# Side-chain replacements in a minibinder against prefoldin subunit alpha 2

The target was prefoldin subunit alpha 2 from *Methanocaldococcus jannaschii*.

Target sequence: MVNEVIDINEAVRAYIAQIEGLRAEIGRLDATIATLRQSLATLKSLKTLGEGKTVLVPVGSIAQVEMKVEKMDKVVVSVGQNISAELEYEEALKYIEDEIKKLLTFRLVLEQAIAELYAKIEDLIAEAQQTSEEEKAEEEENEEKAE

Starting binder sequence: MSESRKRALRGEAEQYKKTVKAALPAAQEFGAEGSPGLGVAREFLEAFKRNYLGFKGQYERIAAEAGDSDADFDEYVRQLEDYWDQAQRVFDAA

Predicted starting complex, target first:
Amino acid sequence: MVNEVIDINEAVRAYIAQIEGLRAEIGRLDATIATLRQSLATLKSLKTLGEGKTVLVPVGSIAQVEMKVEKMDKVVVSVGQNISAELEYEEALKYIEDEIKKLLTFRLVLEQAIAELYAKIEDLIAEAQQTSEEEKAEEEENEEKAE
Amino acid sequence: MSESRKRALRGEAEQYKKTVKAALPAAQEFGAEGSPGLGVAREFLEAFKRNYLGFKGQYERIAAEAGDSDADFDEYVRQLEDYWDQAQRVFDAA
């Protein structure tokens, strides 16, 4: 009884540690998603509001450069192995949107793992409570028989 | 080892296995090195493997001290190692 409760508490702590690790990975995933969403928004803004005009382009955090946006029919996108591809503007949007979709799918897998870990914890707590109630009922029955 | 300790260790191993099994197909859909999704999935699986190896080492120490082992746990370990071998091949090919 006491040793079993101790083992259950150790398992609960281990599941909480797994949850904390998964939450940290979701945080990294969310940062990547946010970066891609910002890239998507910037491309759309440059296409609709900046094409043919002079815009300020950030250089690092403290400087900006004036540049004229000529045409945005084509966009150069990183596609792997340190390789970039020139895509039509609409194809570049689709590529970035598809990457975000894949990241959101991966995020859902991690959230589902967290939900399963919480369910495991609830089951362990219920098991410990049921064991304690059964022992109390047995002790009461034995005391009544001895009286 | 007590049966409650063996059940807890099997449960932990099962959860590691479920998470890797669920994450691997999603990671495999990222096609190219330099893809943001591949980097995230690789980082996750590598970090998750390090945590698992710590857990496996603790199990092995406990089993050696008790002079006892658990065939169900050993099977979970084998299955997990197969999944990580698959993940490594995906990352090496990218």
């Amino acid at each position: 009884m006491v040793n079993e409760v101790i083992d259950i508490n150790e398992a609960v702590r281990a599941y909480i540690a797994q949850i904390e690790g998964l939450r940290a990975e979701i945080g990294r995933l969310d940062a990547t998603i946010a970066t891609l969403r910002q890239s998507l928004a910037t491309l759309k803004s440059l296409k609709t509001l900046g094409e043919g005009k002079t815009v300020l382009v950030p250089v690092g955090s403290i400087a900006q450069v004036e540049m004229k946006v000529e045409k945005m029919d084509k966009v150069v996108v990183s596609v792997g192995q340190n390789i970039s591809a020139e895509l039509e503007y609409e194809e570049a949007l689709k590529y970035i949107e598809d990457e975000i979709k894949k990241l959101l799918t991966f995020r859902l897998v991690l959230e589902q793992a967290i939900a399963e870990l919480y369910a495991k914890i609830e089951d362990l707590i219920a098991e410990a409570q049921q064991t304690s109630e059964e022992e109390k009922a047995e002790e009461e029955e034995n005391e009544e028989k001895a009286e | 080892m007590s049966e409650s300790r063996k059940r807890a260790l099997r449960g932990e191993a099962e959860q590691y296995k479920k998470t890797v099994k669920a994450a691997l197909p999603a990671a495999q859909e990222f096609g190219a090195e330099g893809s943001p999704g591949l980097g995230v999935a690789r980082e996750f699986l590598e970090a998750f493997k390090r945590n698992y190896l710590g857990f496996k080492g603790q199990y092995e120490r406990i089993a050696a001290e008790a002079g006892d082992s658990d065939a169900d746990f050993d099977e979970y370990v084998r299955q997990l190692e197969d999944y990580w071998d698959q993940a490594q091949r995906v990352f090496d090919a990218a």

Binding was never measured, and all structures and outcomes described here are computational predictions.

## Q15S

Q15S, in binder helix 1, ranked level with the starting design, which remained the current lead. Glutamine had rested against target L117, whereas the shorter serine only grazed it, suggesting that this contact contributed little.

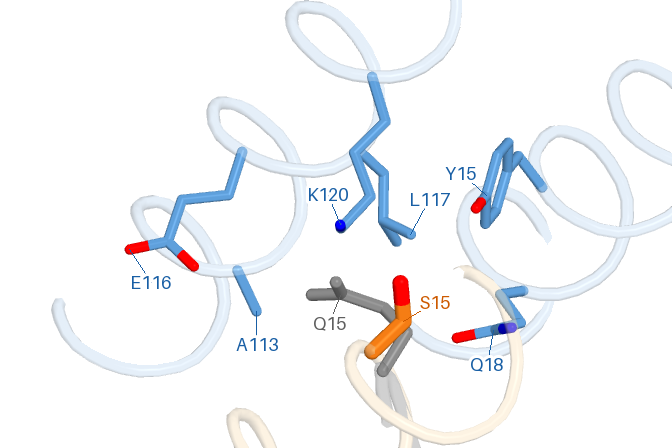
Q15S near target Y15, L117 and K120, with the old side chain gray, the new one orange and target residues blue. Throughout, dashed lines are the polar contacts of just the one model drawn; some don't hold up in repeat predictions, and the text doesn't count them.

## S35R

The loop replacement S35R caused a large predicted loss. Serine had hydrogen-bonded to target E99, and with arginine the complex could not be modelled reliably. The connection between binder helices 1 and 2 may need a small polar residue here.

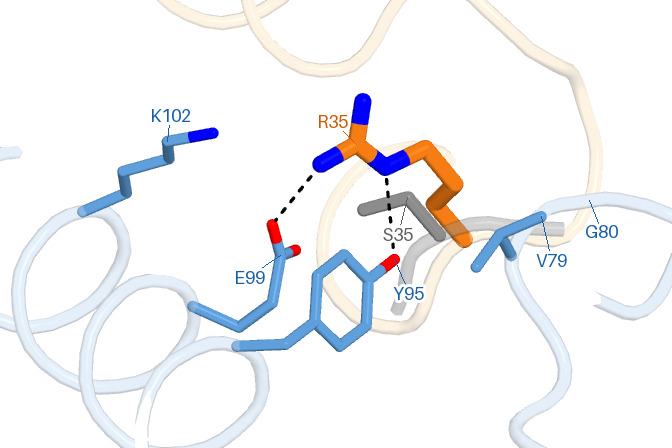
S35R beside target E99 and K102.

## G11V

With G11V in helix 1, the design ranked far lower. The glycine backbone had formed a hydrogen bond with target Y15, but the variant had no dependable binding mode. A branched side chain plausibly prevented such a close approach.

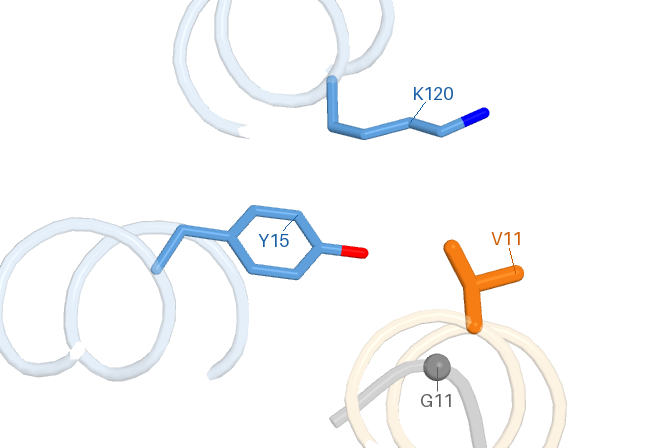
G11V with target Y15 and K120.

## A41M and E43R

Combining A41M and E43R in helix 2 made no appreciable difference. Methionine met target F106, as alanine had. Binder E43 had lain against target R28, whereas arginine, possibly repelled by it, only brushed target E25. Neither replacement was kept.

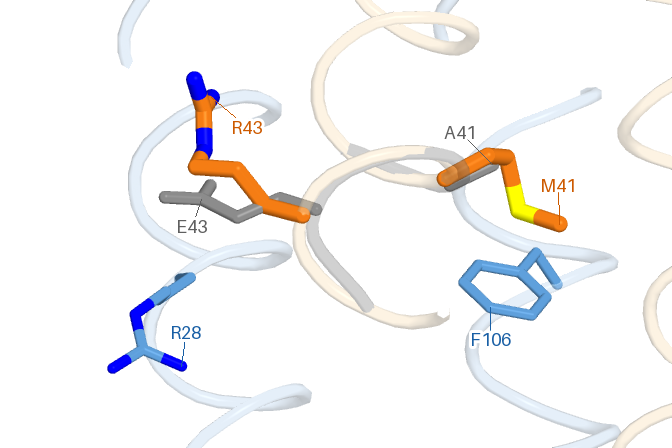
A41M and E43R near target F106 and R28.

## S4R and A41V

The modelled interface improved with S4R and A41V, and this variant became the current lead. In helix 1, serine had touched target E4 and hydrogen-bonded to D7; arginine instead reached target I8 and formed a salt bridge with E127. Valine preserved the helix 2 contact with target F106. A long cationic side chain may suit the acidic patch, although neither replacement was tested alone.

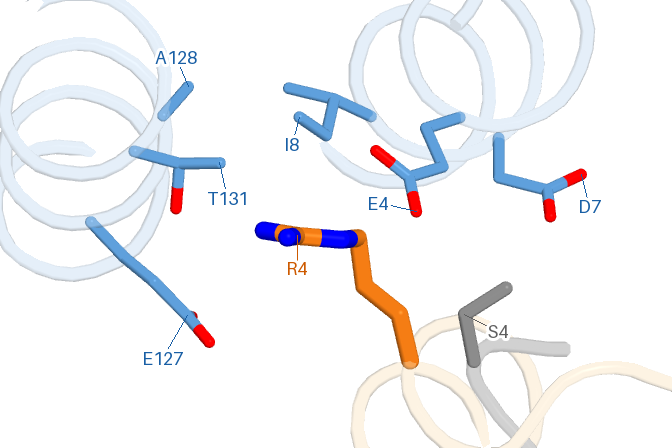
S4R among target E4, D7, I8 and E127.

## F30Y and G37A

F30Y in helix 1 and G37A in helix 2 together gave a predicted gain and were carried forward. Phenylalanine had contacted target K102 and L103; tyrosine stayed against K102 and hydrogen-bonded to its backbone. Where glycine had made little contact, alanine met target K102 and formed a backbone hydrogen bond with E99. The added hydroxyl, alanine's preference for helices, or both could have been responsible.

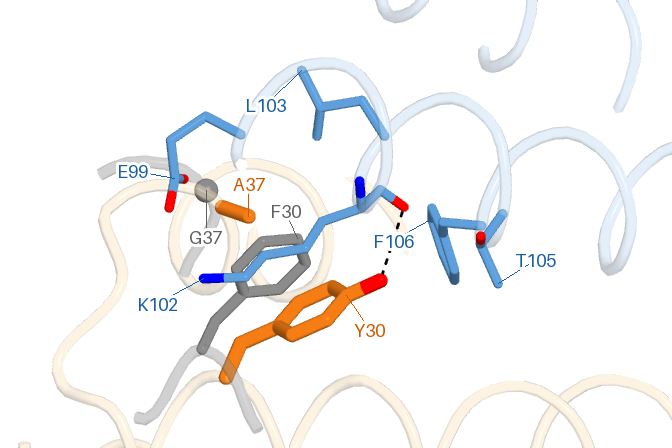
F30Y and G37A near target E99, K102 and L103.

## V40R

V40R in helix 2 was neutral and was not adopted. Arginine kept valine's contact with target L103 and extended to L29 and T32, but also approached target R28. Repulsion between the positive charges may have offset the extra packing.

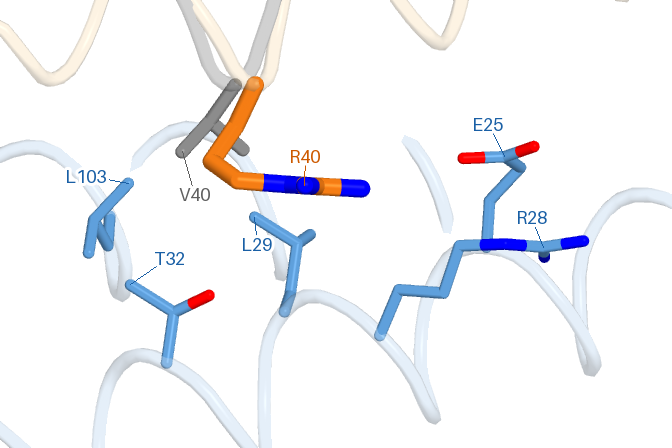
V40R with target R28, L29, T32 and L103.

## Q15S and Y30F

The variant carrying Q15S and Y30F ranked alongside the current lead without displacing it. Serine largely withdrew from target Y15, L117 and K120, while phenylalanine still touched target K102 but lacked the backbone hydrogen bond. This hinted that the hydroxyl was dispensable, though the paired replacement left some doubt.

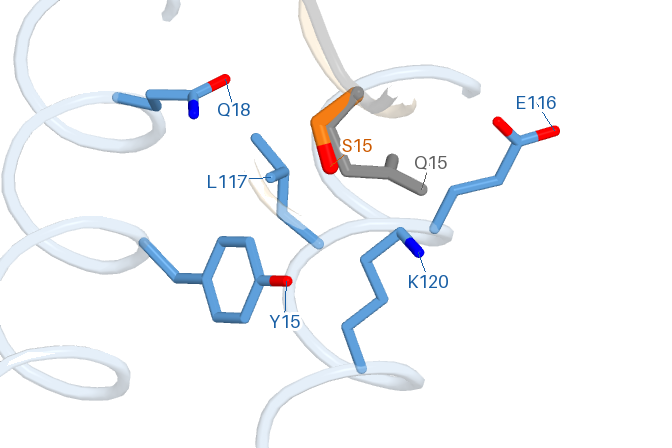
Q15S facing target Y15, L117 and K120.

## R4Y and K18R

Neither a predicted gain nor a loss followed from R4Y and K18R in helix 1, and both were set aside. Tyrosine exchanged arginine's salt bridge, made to target D7 in the current lead, for a hydrogen bond to target T131. Binder R18 paired with target E116, which lysine had scarcely reached. These effects may have balanced.

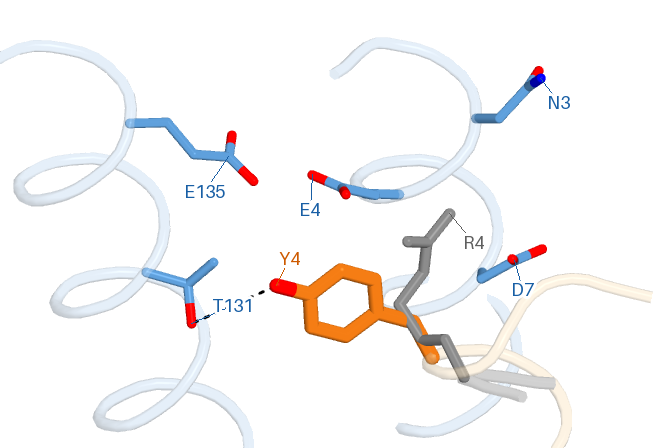
R4Y near target E4, D7 and T131.

## V41L and F44K

The modelled interface deteriorated sharply with V41L and F44K in helix 2. Valine had touched target F106, and phenylalanine had nestled among target L22, E25, F106 and L110; the variant could not be placed with confidence. Putting a charge into this mostly hydrophobic patch was a likely cause, though the larger leucine may have contributed.

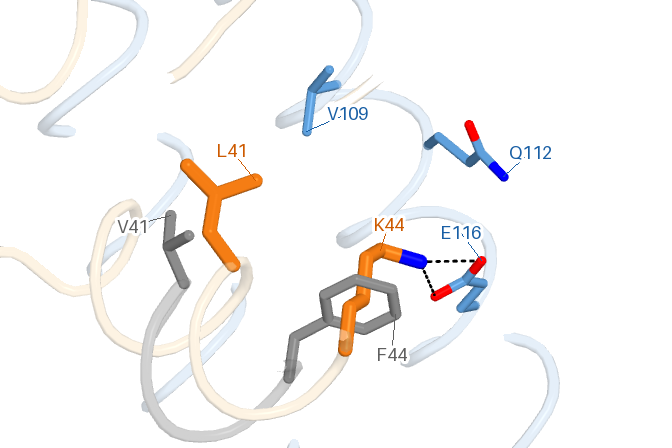
F44K and V41L near target V109, Q112 and E116, with the old binder laid onto the new pose.

## P36R and F44H

P36R with F44H, both in helix 2, ranked far below the current lead. Proline had sat against target V79 and E99, which arginine only skimmed. Histidine retained target F106 and L110 and hydrogen-bonded to E25, but lost L22. Either the missing proline or the smaller, more polar ring could have accounted for the result.

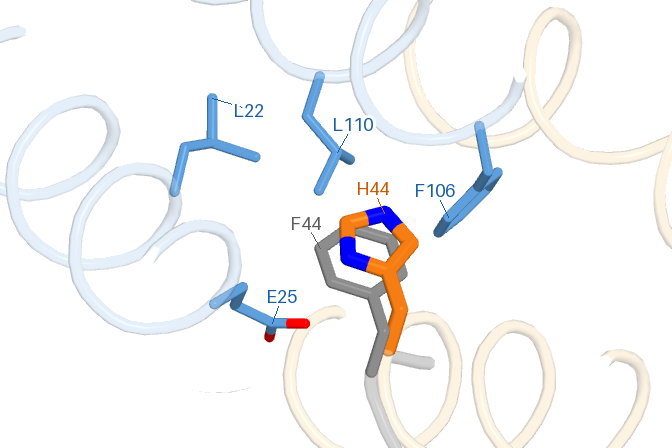
F44H among target L22, E25, F106 and L110.

## Q15I and V40W

Q15I and V40W produced a predicted loss. Isoleucine traded target Y15 for E116 while keeping L117 and K120, and tryptophan added target R28, L29 and T32 to valine's contact with L103. Elsewhere, binder G11 lost its hydrogen bond to target Y15, and binder A26 parted from target F106. The added bulk may have shifted the binder, but the contacts gave no clear explanation.

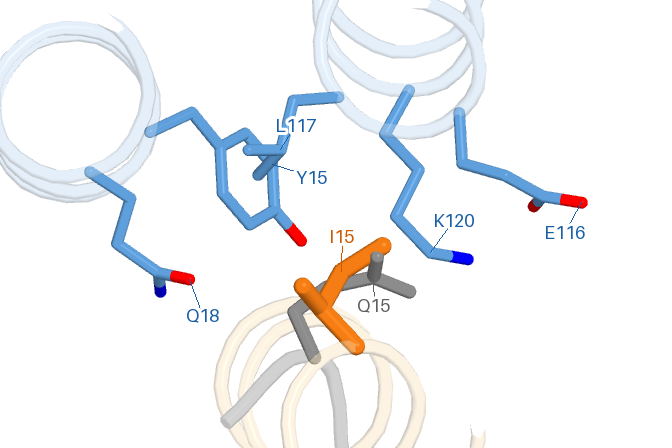
Q15I with target Y15, E116, L117 and K120.

## F44R

On its own, F44R led to a large predicted loss. Phenylalanine's fit against target L22, F106 and L110 gave way to an uncertain placement of the whole binder. This single replacement supported the inference that the patch favors a nonpolar ring over a charged side chain.

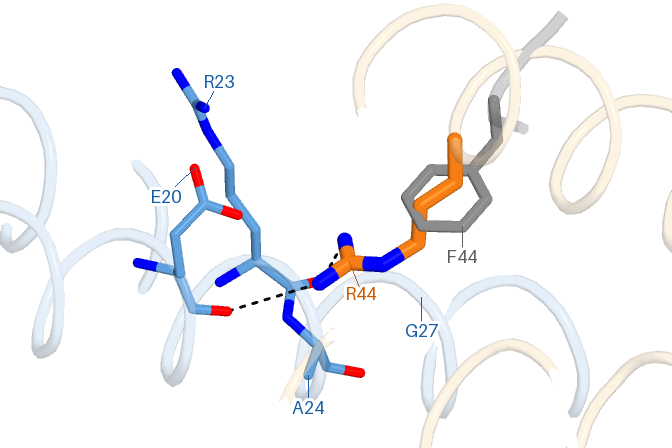
F44R near target E20, R23 and A24, with the old binder superposed on the new pose.

## A8L

A8L in helix 1 ranked slightly higher and became the current lead. Alanine had hardly reached target A11 and Y15, whereas leucine lay against target D7, I8 and A11. The larger nonpolar side chain probably filled spare space, although binder E14 lost its salt bridge to target K120.

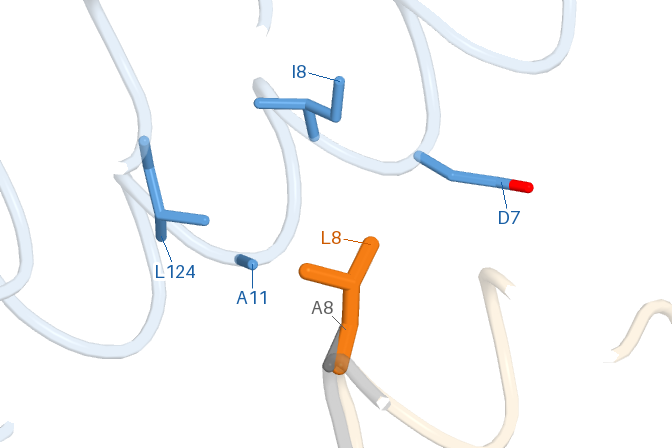
A8L beside target D7, I8 and A11.

## T19I

The ranking was essentially unchanged by T19I in helix 1, which was not retained. Isoleucine settled against target A113, a marginal contact for threonine. However, binder L8, E12 and A26 lost contact with target A11, A14 and F106, respectively, perhaps cancelling any benefit.

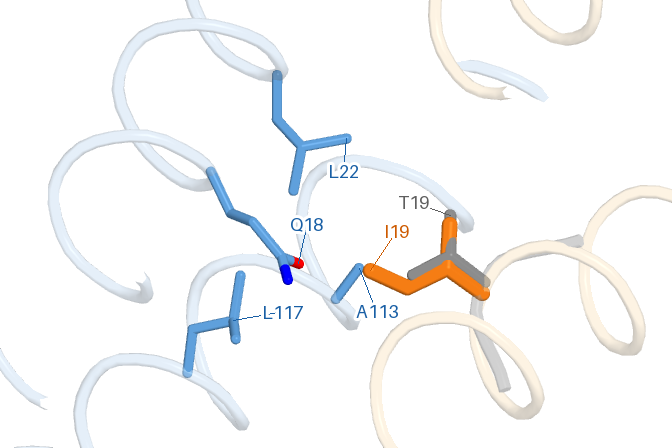
T19I near target L22 and A113.

## Q15S and V40R

Pairing Q15S with V40R had little net effect, so the current lead stood. Serine again gave up close contact with target Y15, L117 and K120. Arginine kept valine's contact with target L103 and formed a salt bridge with E25, an attraction possibly countered by nearby target R28.

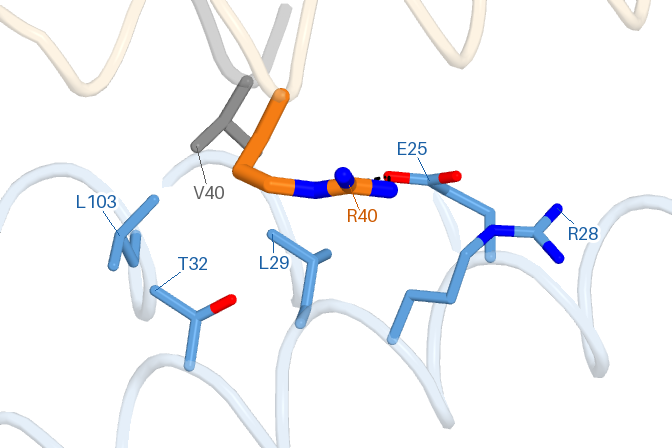
V40R among target E25, R28, L29 and L103.

## E12I and Q15S

E12I and Q15S in helix 1 ranked on a par with the current lead and were not carried forward. Like glutamate, isoleucine contacted target A14 and Y15 and made a backbone hydrogen bond to Y15; it also reached target A11. Serine replaced glutamine's packing with a hydrogen bond to target Q18. Both positions appeared tolerant.

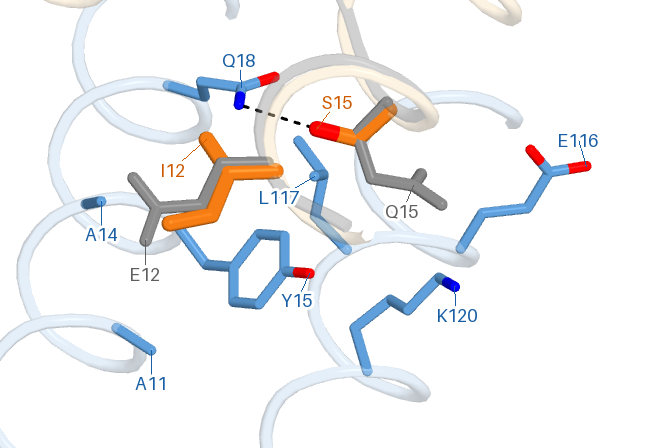
E12I and Q15S with target A11, A14, Y15 and Q18.

## The design with S4R, A8L, F30Y, G37A and A41V

The best design overall carried these five replacements and ranked far higher than the start, with a confidently predicted interface.

Final binder sequence: MSERRKRLLRGEAEQYKKTVKAALPAAQEYGAEGSPALGVVREFLEAFKRNYLGFKGQYERIAAEAGDSDADFDEYVRQLEDYWDQAQRVFDAA

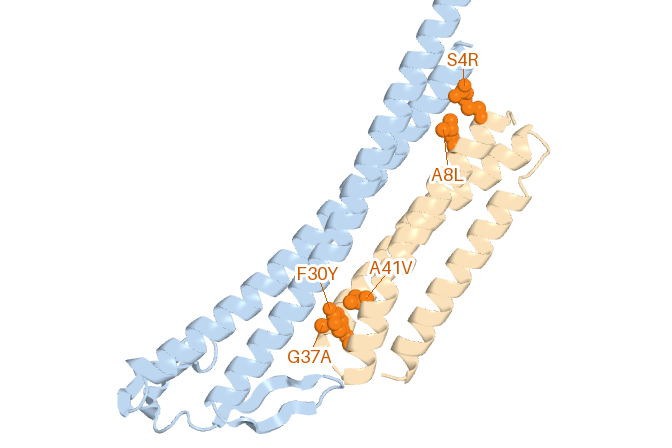
The whole final complex, with the target pale blue, the binder pale orange and side chains that differ from the start as orange spheres.

The predictions favored nonpolar cover for target L22, L103, F106 and L110, supplied by the aromatic binder residue F44 together with A23, A26, V40, V41 and F48. Near target E99 and K102, they favored compact residues at binder S35, P36 and A37, beside an aromatic ring at position 30. Along helix 1, the preferred combination placed binder R4 by the acidic target residues E4 and E127, binder L8 against target I8, and binder G11 close to target Y15. Support for binder R4, P36, A37 and V41 came only from paired replacements.

The predictions argued against valine at binder position 11, arginine at 35, and charged or polar residues at 44, as well as Q15I combined with V40W. Extra contacts from binder positions 12, 18, 19 and 40 brought no predicted gain in the variants tried.